# Reviewing a nanobody against the ribonuclease P protein

The surface this nanobody covers on the ribonuclease P protein component of Vibrio campbellii spans a helix, the strands beside it and nearby loops. Aromatic and aliphatic side chains form its middle, with polar and basic ones around the rim.

Target sequence: MNTYAFNRELRLLTPEHYQNVFQQAHRAGSPHFTIIARNNKLSHPRLGLAVPKKQIKTAVGRNRFKRLARESFRNNQHQLPNKDFVVIAKKSAQDLSNEELFKLFDKLWHRLSRPSRG

Starting nanobody (VHH): QVQLVESGGGMVQPGGSLRLSCAASGFTDETLSMSWVRRAPGKGPEWVSVILDFLDEKSYADSVEGRFTISRDNAKNTLYLQMNSLKPEDTALYYCARFVLSDDSAKTYWGQGTQVTVSS

The predicted pose of the binder on its target:
């Protein structure tokens, strides 16, 4: 059985990792959060999280969004391309239920999984 | 209309110090990173330092770590780079940059740069 754990190897760990994505990102956006991505040179996807305090002001709210984003990534990791992904929260993400957030995550993962010519 | 304006460059001897400033105006969308990039004569751009606001974390290129300190003053909407123990190889045009996310774009904005020259 494949593991669905969220290991350290699946995480963006340093500011340099994030900056690399920011420099040449493909974007899939929604009113509630955005996912940006950049091809990596690894054999697996990685996830970074950007949950600005200006968008989600409570620690509880930020931790909830991070937990749901990690869970969605973890459950999709074997279908995702070898890209570094950054999930960026907006204030209105707090208004969505867990089910609504997971459906939106699935939609955006799909948009970012399309092959490109380059 | 967005604007980034660098200042604080100049001539200094090896071992000296300078403090660069980058004043920002007109930014209404979410800034995710603020950074310094330099371009030495005859060279391409080299990343120097970055702040990720959402992680409250900073990072530096190996060539400047321990000598340079990136910081910001949110009240003045200004990014800083404190440069100590300057070397001739630090001579470059220094640019500040912001990565900004809006509803339909994700892109970097650049200032025009400030010159730093380190020579005896």
């Amino acid at each position: 059985m494949n593991t669905y754990a969220f290991n350290r190897e699946l995480r963006l760990l340093t500011p340099e990792h994030y900056q690399n994505v920011f420099q040449q990102a493909h974007r899939a956006g929604s009113p509630h959060f955005t996912i940006i991505a950049r091809n990596n040179k690894l054999s697996h996807p990685r996830l970074g999280l950007a949950v600005p305090k200006k968008q989600i002001k409570t620690a509880v709210g930020r931790n909830r969004f991070k937990r749901l984003a990690r869970e969605s990534f973890r459950n999709n990791q074997h279908q995702l391309p070898n890209k570094d992904f950054v999930v960026i929260a907006k204030k209105s993400a707090q208004d969505l239920s867990n089910e609504e957030l997971f459906k939106l995550f699935d939609k955006l993962w799909h948009r970012l999984s399309r092959p490109s010519r380059g | 209309q967005v604007q980034l304006v660098e200042s604080g460059g100049g001539m200094v001897q090896p071992g000296g110090s300078l403090r660069l400033s980058c004043a920002a105006s007109g930014f209404t969308d979410e800034t995710l990173s603020m950074s310094w990039v330099r371009r030495a004569p005859g060279k391409g751009p080299e990343w120097v330092s970055v702040i990720l606001d959402f992680l409250d974390e900073k990072s530096y290129a190996d060539s400047v770590e321990g000598r340079f300190t990136i910081s910001r003053d949110n009240a003045k909407n200004t990014l800083y780079l404190q440069m100590n123990s300057l070397k001739p190889e630090d001579t470059a045009l220094y640019y500040c940059a912001r990565f900004v996310l809006s509803d339909d774009s994700a892109k970097t904005y650049w200032g025009q740069g400030t010159q730093v020259t380190v020579s005896s």

All structures and outcomes here are computed rather than measured, with each effect judged by comparing predicted interfaces. Numbering is sequential along each chain and follows no antibody scheme.

At the start, the binder's CDR1 rests L32 against target F22 and I88, while binder S33 hydrogen bonds to target Q19. CDR2 lays L52 and F54 across target Y18 and F22, and CDR3 reaches target R27, T34, I36 and K90. Each variant is made from the running best and compared with it.

## F99->L

With F99->L in CDR3, the modelled interface deteriorates sharply. Binder F99 lies against target F22 and I36, but the leucine variant cannot be placed reliably, so its contacts are unknown. Leucine keeps the hydrophobic character and gives up the flat ring, which suggests that hydrophobicity alone is not enough here.

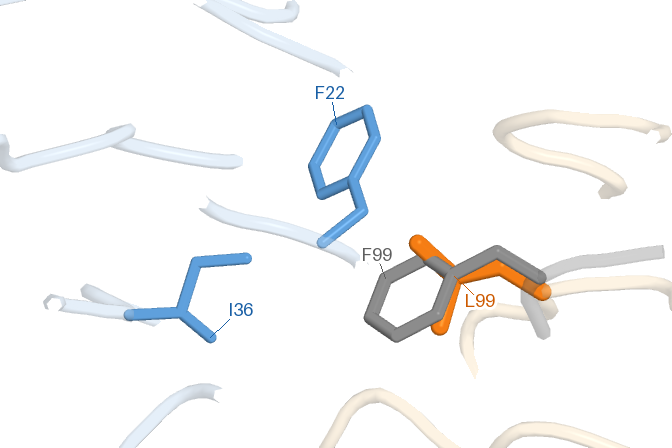
Binder F99->L beside target F22 and I36, with the old side chain in gray, the new one in orange and target residues in blue. These views use one predicted model apiece and draw its polar contacts as dashes; the discussion ignores those that don't recur across predictions.

## F99->N

The predicted effect of F99->N is negative. Asparagine still meets target F22 but no longer reaches I36. Binder V50 gains contact with target P15, while binder L52, L101 and D103 lose their links to target F22, T34 and R27, respectively. In this background, the smaller polar side chain may leave the hydrophobic patch poorly covered.

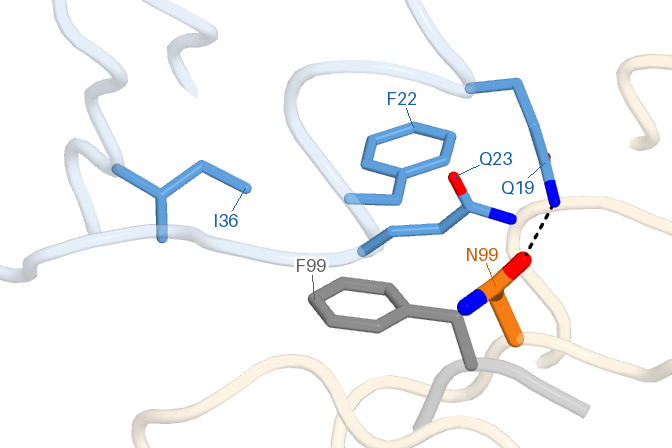
Binder F99->N with target Q19, F22, Q23 and I36.

## V50->Y

V50->Y in CDR2 makes the nanobody less likely to bind, by the model. Valine only grazes target P15 and Q19, whereas tyrosine lies against T14 and P15 and hydrogen bonds to the L13 backbone.

The pose shifts, adding a salt bridge from binder E57 to target R11 but separating binder L32 from target I88 and breaking the hydrogen bond from binder S33 to target Q19. Accommodating the ring seems to disturb CDR1.

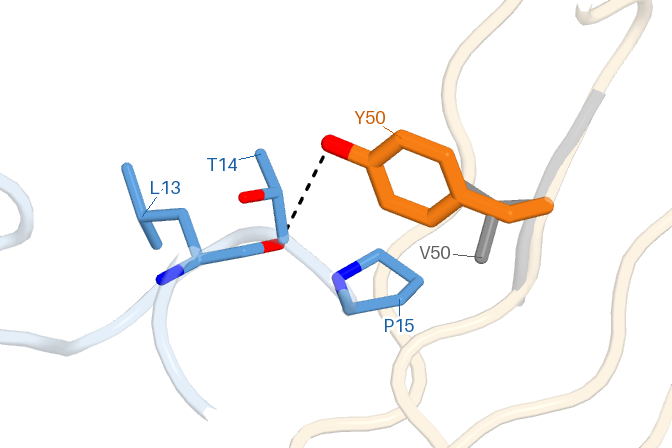
Binder V50->Y near target L13, T14 and P15, with the old binder laid onto the new pose.

## E57->S

E57->S in CDR2 is expected to enhance affinity, and this variant becomes the running best. Both side chains merely brush target P15, so local contacts do not explain the result. Elsewhere, binder D56 gains a salt bridge to target K53 and binder V50 meets target P15, while binder L52 leaves target F22. A small, neutral residue may let the loop settle differently.

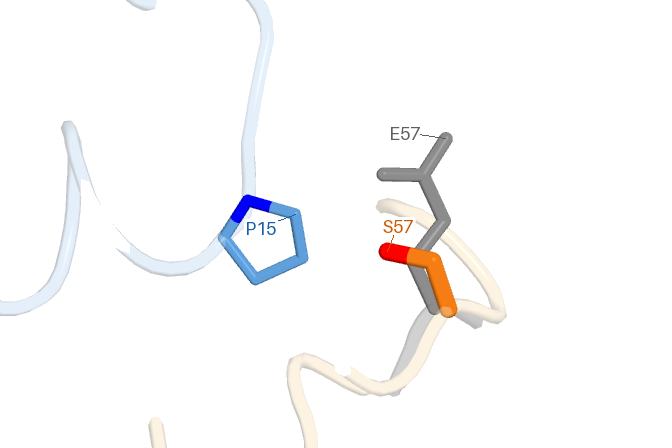
Binder E57->S next to target P15.

## A106->V

A106->V in CDR3 is expected to reduce affinity. Alanine hardly reaches target R27 and I36; valine contacts both and makes a backbone hydrogen bond to R27. Its neighbours rearrange, with binder L101 exchanging target T34 for Q55 and binder D103 moving its backbone hydrogen bond from target R27 to K90. The salt bridge to target K53 also goes. These changes may outweigh the closer local fit.

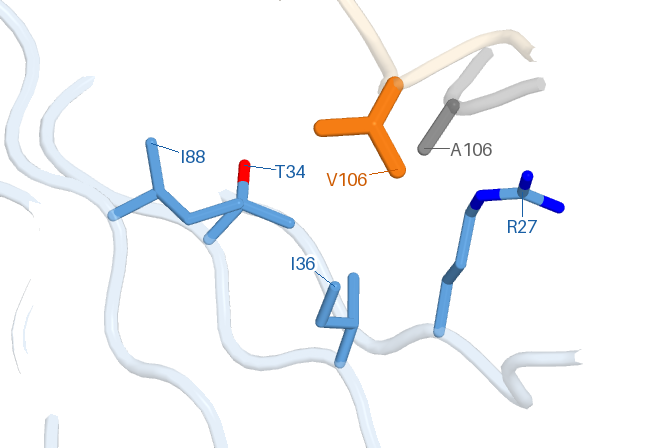
Binder A106->V with target R27, T34, I36 and I88.

## L101->Y

For L101->Y in CDR3, the predicted effect is strongly negative. Leucine sits against target T34 and I88. Tyrosine keeps both, adds a hydrogen bond to T34 and reaches K90, so the contacts give no clear reason for the decline. One possibility is that a rigid aromatic ring fits this strand surface less comfortably than leucine.

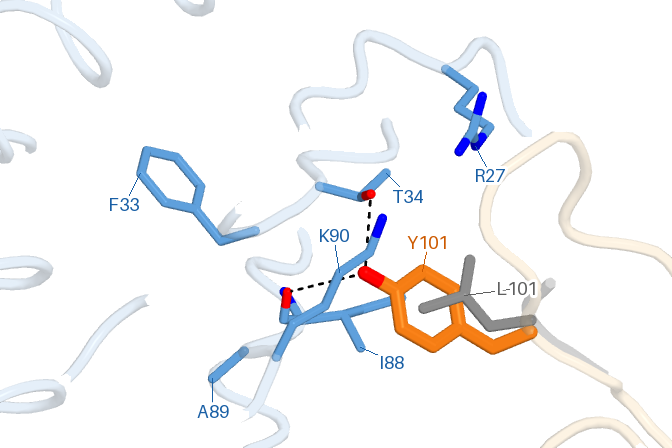
Binder L101->Y among target residues including T34, I88 and K90.

## E30->I

The modelled interface improves with E30->I in CDR1, which joins E57->S in the running best. Glutamate touches target P52 and hydrogen bonds to Q55, whereas isoleucine simply rests against Q55. Binder V50 also loses contact with target P15. The benefit may come from no longer having to strip water from a charged group at the interface.

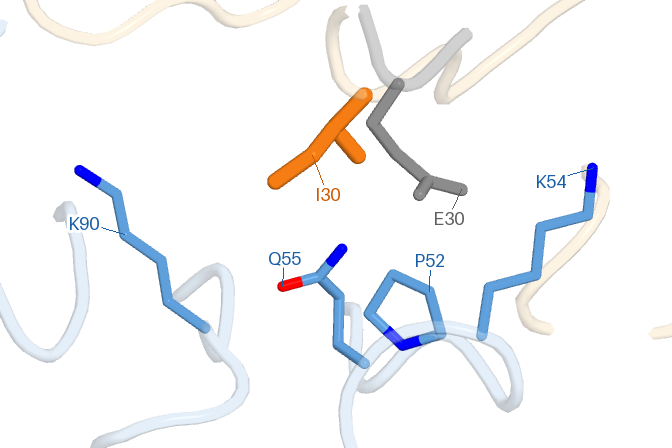
Binder E30->I with target P52, K54, Q55 and K90.

## A106->E

By the model, A106->E leaves the nanobody far less likely to bind. In place of alanine's marginal contacts, glutamate lies along target R27 and forms a salt bridge with it. However, binder L101 loses target T34 and binder D56 loses target K53, as happens with valine. Pairing charges from this position apparently does not repay the disturbance elsewhere.

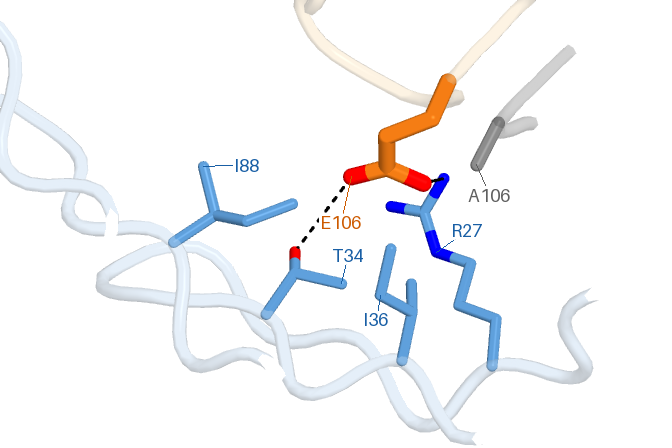
Binder A106->E with target R27, T34, I36 and I88.

## L55->G

L55->G in CDR2 has a large negative predicted effect. Leucine covers target Y18, while glycine makes no lasting contact. Binder W47 also parts from target E16, and the salt bridge from binder D56 to target K53 breaks. Glycine both removes the side chain and frees the backbone, so a looser loop may matter as much as the lost hydrophobic contact.

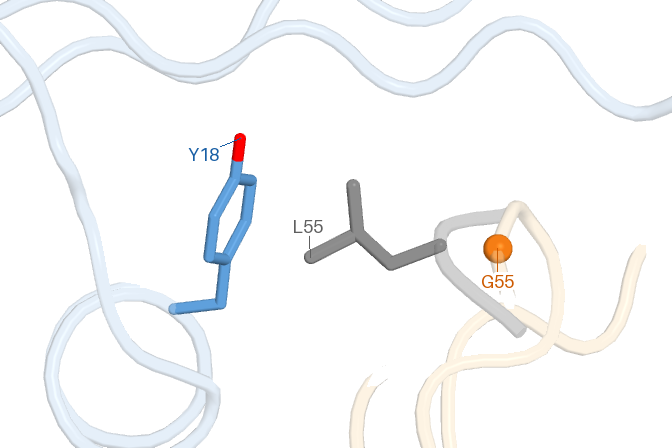
Binder L55->G beside target Y18.

## E30's replacement I30->T, with L55->D, F99->M and L101->Y

When I30->T, L55->D, F99->M and L101->Y are combined, the modelled interface deteriorates severely. In the running best, these positions contact target Q55, Y18, F22 with I36, and T34 with I88, respectively. The variant has no dependable placement from which to read new contacts. L101->Y is already unfavorable alone, but the loss cannot be apportioned among changes to all three loops.

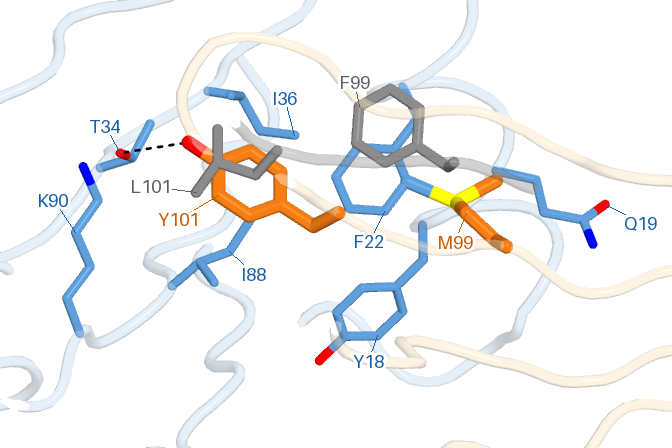
Binder L101->Y and F99->M with target residues including F22, T34, I36 and I88.

## A106->Y

A106->Y is expected to reduce affinity greatly. Tyrosine extends well beyond alanine to lie against target A25 and R27, hydrogen bonding to the A25 backbone. Meanwhile, binder F99, L101 and W47 lose target I36, T34 and E16, respectively. Like valine and glutamate, it engages target R27 while L101 comes off target T34, suggesting that bulk pointed this way displaces CDR3.

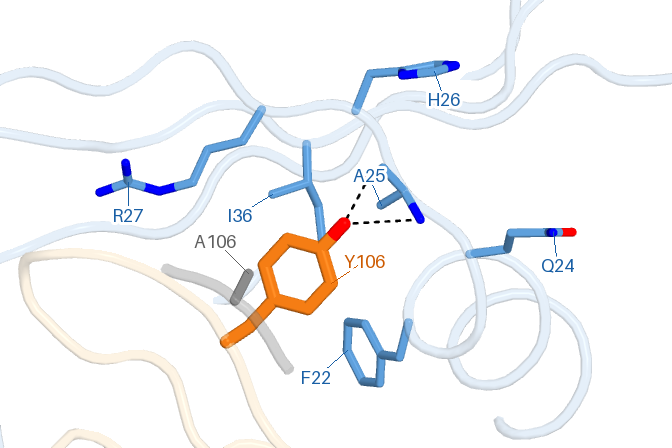
Binder A106->Y near target residues including A25, R27 and I36.

## F99->R

F99->R leaves predicted binding about the same, and the running best keeps phenylalanine. Arginine retains target F22, gives up I36 and hydrogen bonds to Q19. Binder D104 gains contacts with target G29 and T34, while binder S33, D56 and D103 lose links to target F22, K53 and R27, respectively. The long side chain offers both a packing surface and a polar tip, and the gains and losses appear to balance.

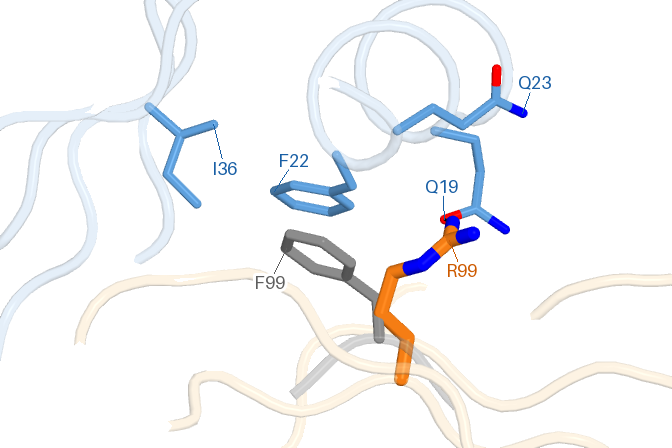
Binder F99->R with target Q19, F22, Q23 and I36.

## L55->T, S105->E, A106->V and K107->R

Together, L55->T, S105->E, A106->V and K107->R make the nanobody more likely to bind, by the model, and all four enter the running best. Where binder S105 only skims target R27, glutamate lies against it and forms a salt bridge. Binder V106 now covers target F22 and I36, and binder F99 trades target I36 for Q19. Binder T55 gives up leucine's contact with target Y18, and binder R107, like the lysine before it, makes no persistent contact.

Binder I30 and S57 also gain target I88 and P15, although the K53 salt bridge and a backbone hydrogen bond to R27 are lost from the target side. Unlike the variant with A106->V alone, this one keeps binder L101 on target T34. Perhaps E105 occupies the arginine and leaves valine facing the hydrophobic patch, but no substitution can be credited individually.

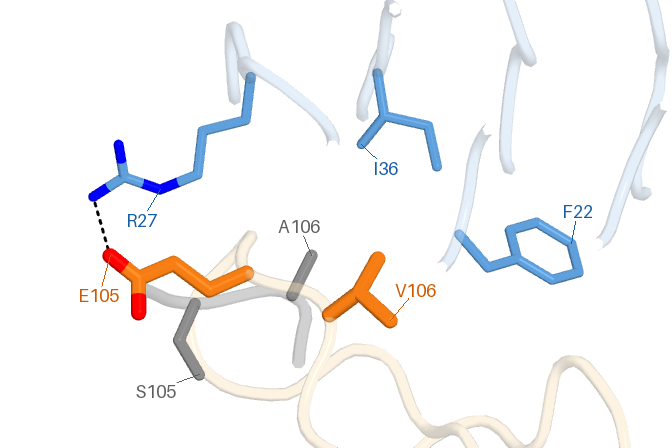
Binder A106->V and S105->E with target F22, R27 and I36.

## F99->N alongside V106

In this background, the predicted effect of F99->N is roughly neutral, and it is not carried forward. Phenylalanine lies against target Q19, F22 and Q23, whereas asparagine offers a hydrogen bond to Q19. The same substitution is unfavorable in the starting design. A plausible difference is that binder V106 now covers target F22 and I36, making the ring less necessary.

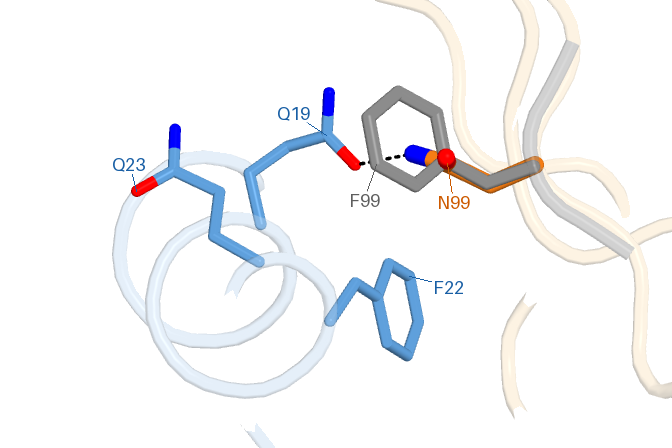
Binder F99->N with target Q19, F22 and Q23.

## K58->T, F99->E, L101->F and T108->R

The combination of K58->T, F99->E, L101->F and T108->R is expected to reduce affinity substantially. Binder E99 keeps only a faint contact with target Q19, while binder F101 meets target T34 and I88 as leucine does. Binder T58 stays marginal at target P15, and binder R108 just reaches target Q23.

Binder I30 gains target P52, but binder S33 loses target Q19 and F22, and binder D104 loses target G29. A weaker hold on the helix could contribute, as could another ring at position 101, though neither is isolated.

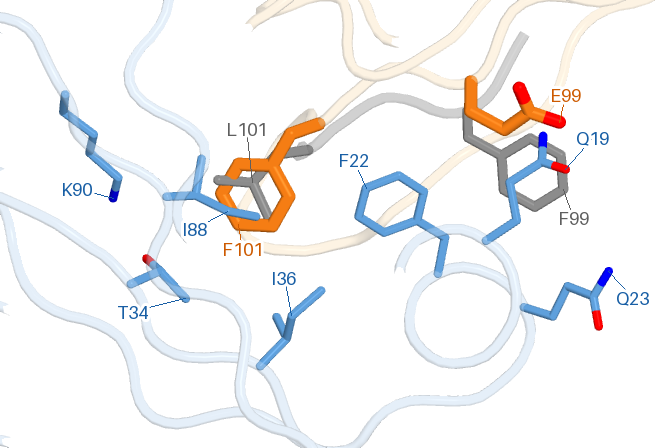
Binder L101->F and F99->E with target residues including Q19, F22, T34 and I88.

## S33->T, S59->D, D104->N and V106->P

With S33->T, S59->D, D104->N and V106->P, the model finds the nanobody much less likely to bind. No reliable bound arrangement emerges. Beforehand, binder S33 and S59 hydrogen bond to target Q19 and E16, binder D104 pairs with target K90, and binder V106 covers target F22 and I36.

Aspartate could repel target E16, asparagine cannot keep a salt bridge, threonine adds a branch and proline constrains the backbone. Any of these might contribute.

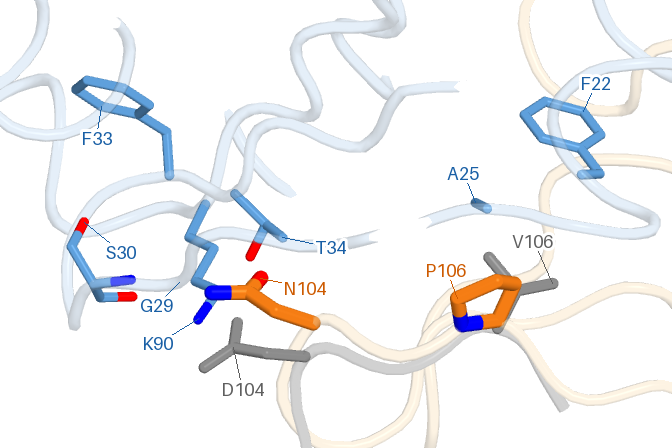
Binder D104->N and V106->P near target F22, G29, T34 and K90, with the variant laid onto the earlier design's pose.

## The resulting design

The overall best carries E30->I, L55->T, E57->S, S105->E, A106->V and K107->R. Its interface is predicted with confidence, and by the model it is far more likely to bind than the starting nanobody.

Final sequence: QVQLVESGGGMVQPGGSLRLSCAASGFTDITLSMSWVRRAPGKGPEWVSVILDFTDSKSYADSVEGRFTISRDNAKNTLYLQMNSLKPEDTALYYCARFVLSDDEVRTYWGQGTQVTVSS

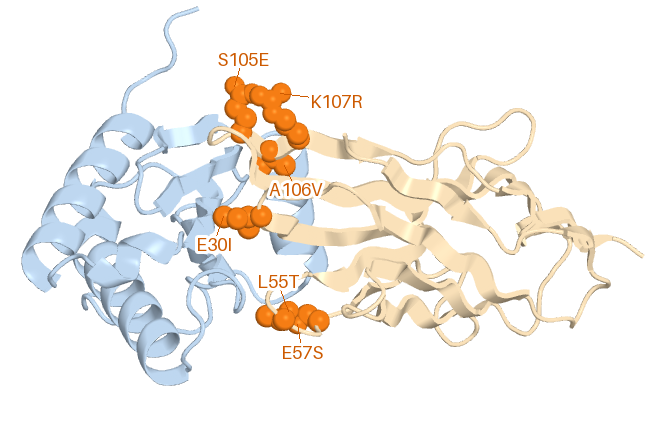
The whole final complex, with the target in pale blue, the binder in pale orange and side chains that differ from the start as orange spheres.

## What this target wants from a binder

The predictions favor hydrophobic cover over target Y18, F22, I36 and I88. Binder L32, L52 and F54 supply much of it, though none is varied here, and L101 and V106 complete it. Leucine is preferred at binder position 101, isoleucine over glutamate at 30, and serine over glutamate at 57. Phenylalanine suits position 99, but side chains that hydrogen bond to target Q19 can match it in some backgrounds.

Around the rim, the favored design uses small polar residues, S33 and S59, against target Q19 and E16, and acidic ones, D104 and E105, against target K90 and R27. Their individual contributions are not separated.

The predictions argue against tyrosine at binder position 50 or 101, leucine at 99, glycine at 55, and enlarging 106 alone, since valine there is favored only in combination. Added local contacts are a poor guide on this surface: several substitutions gain a hydrogen bond or salt bridge while the modelled interface deteriorates, so each needs judging by what the rest of the binder keeps.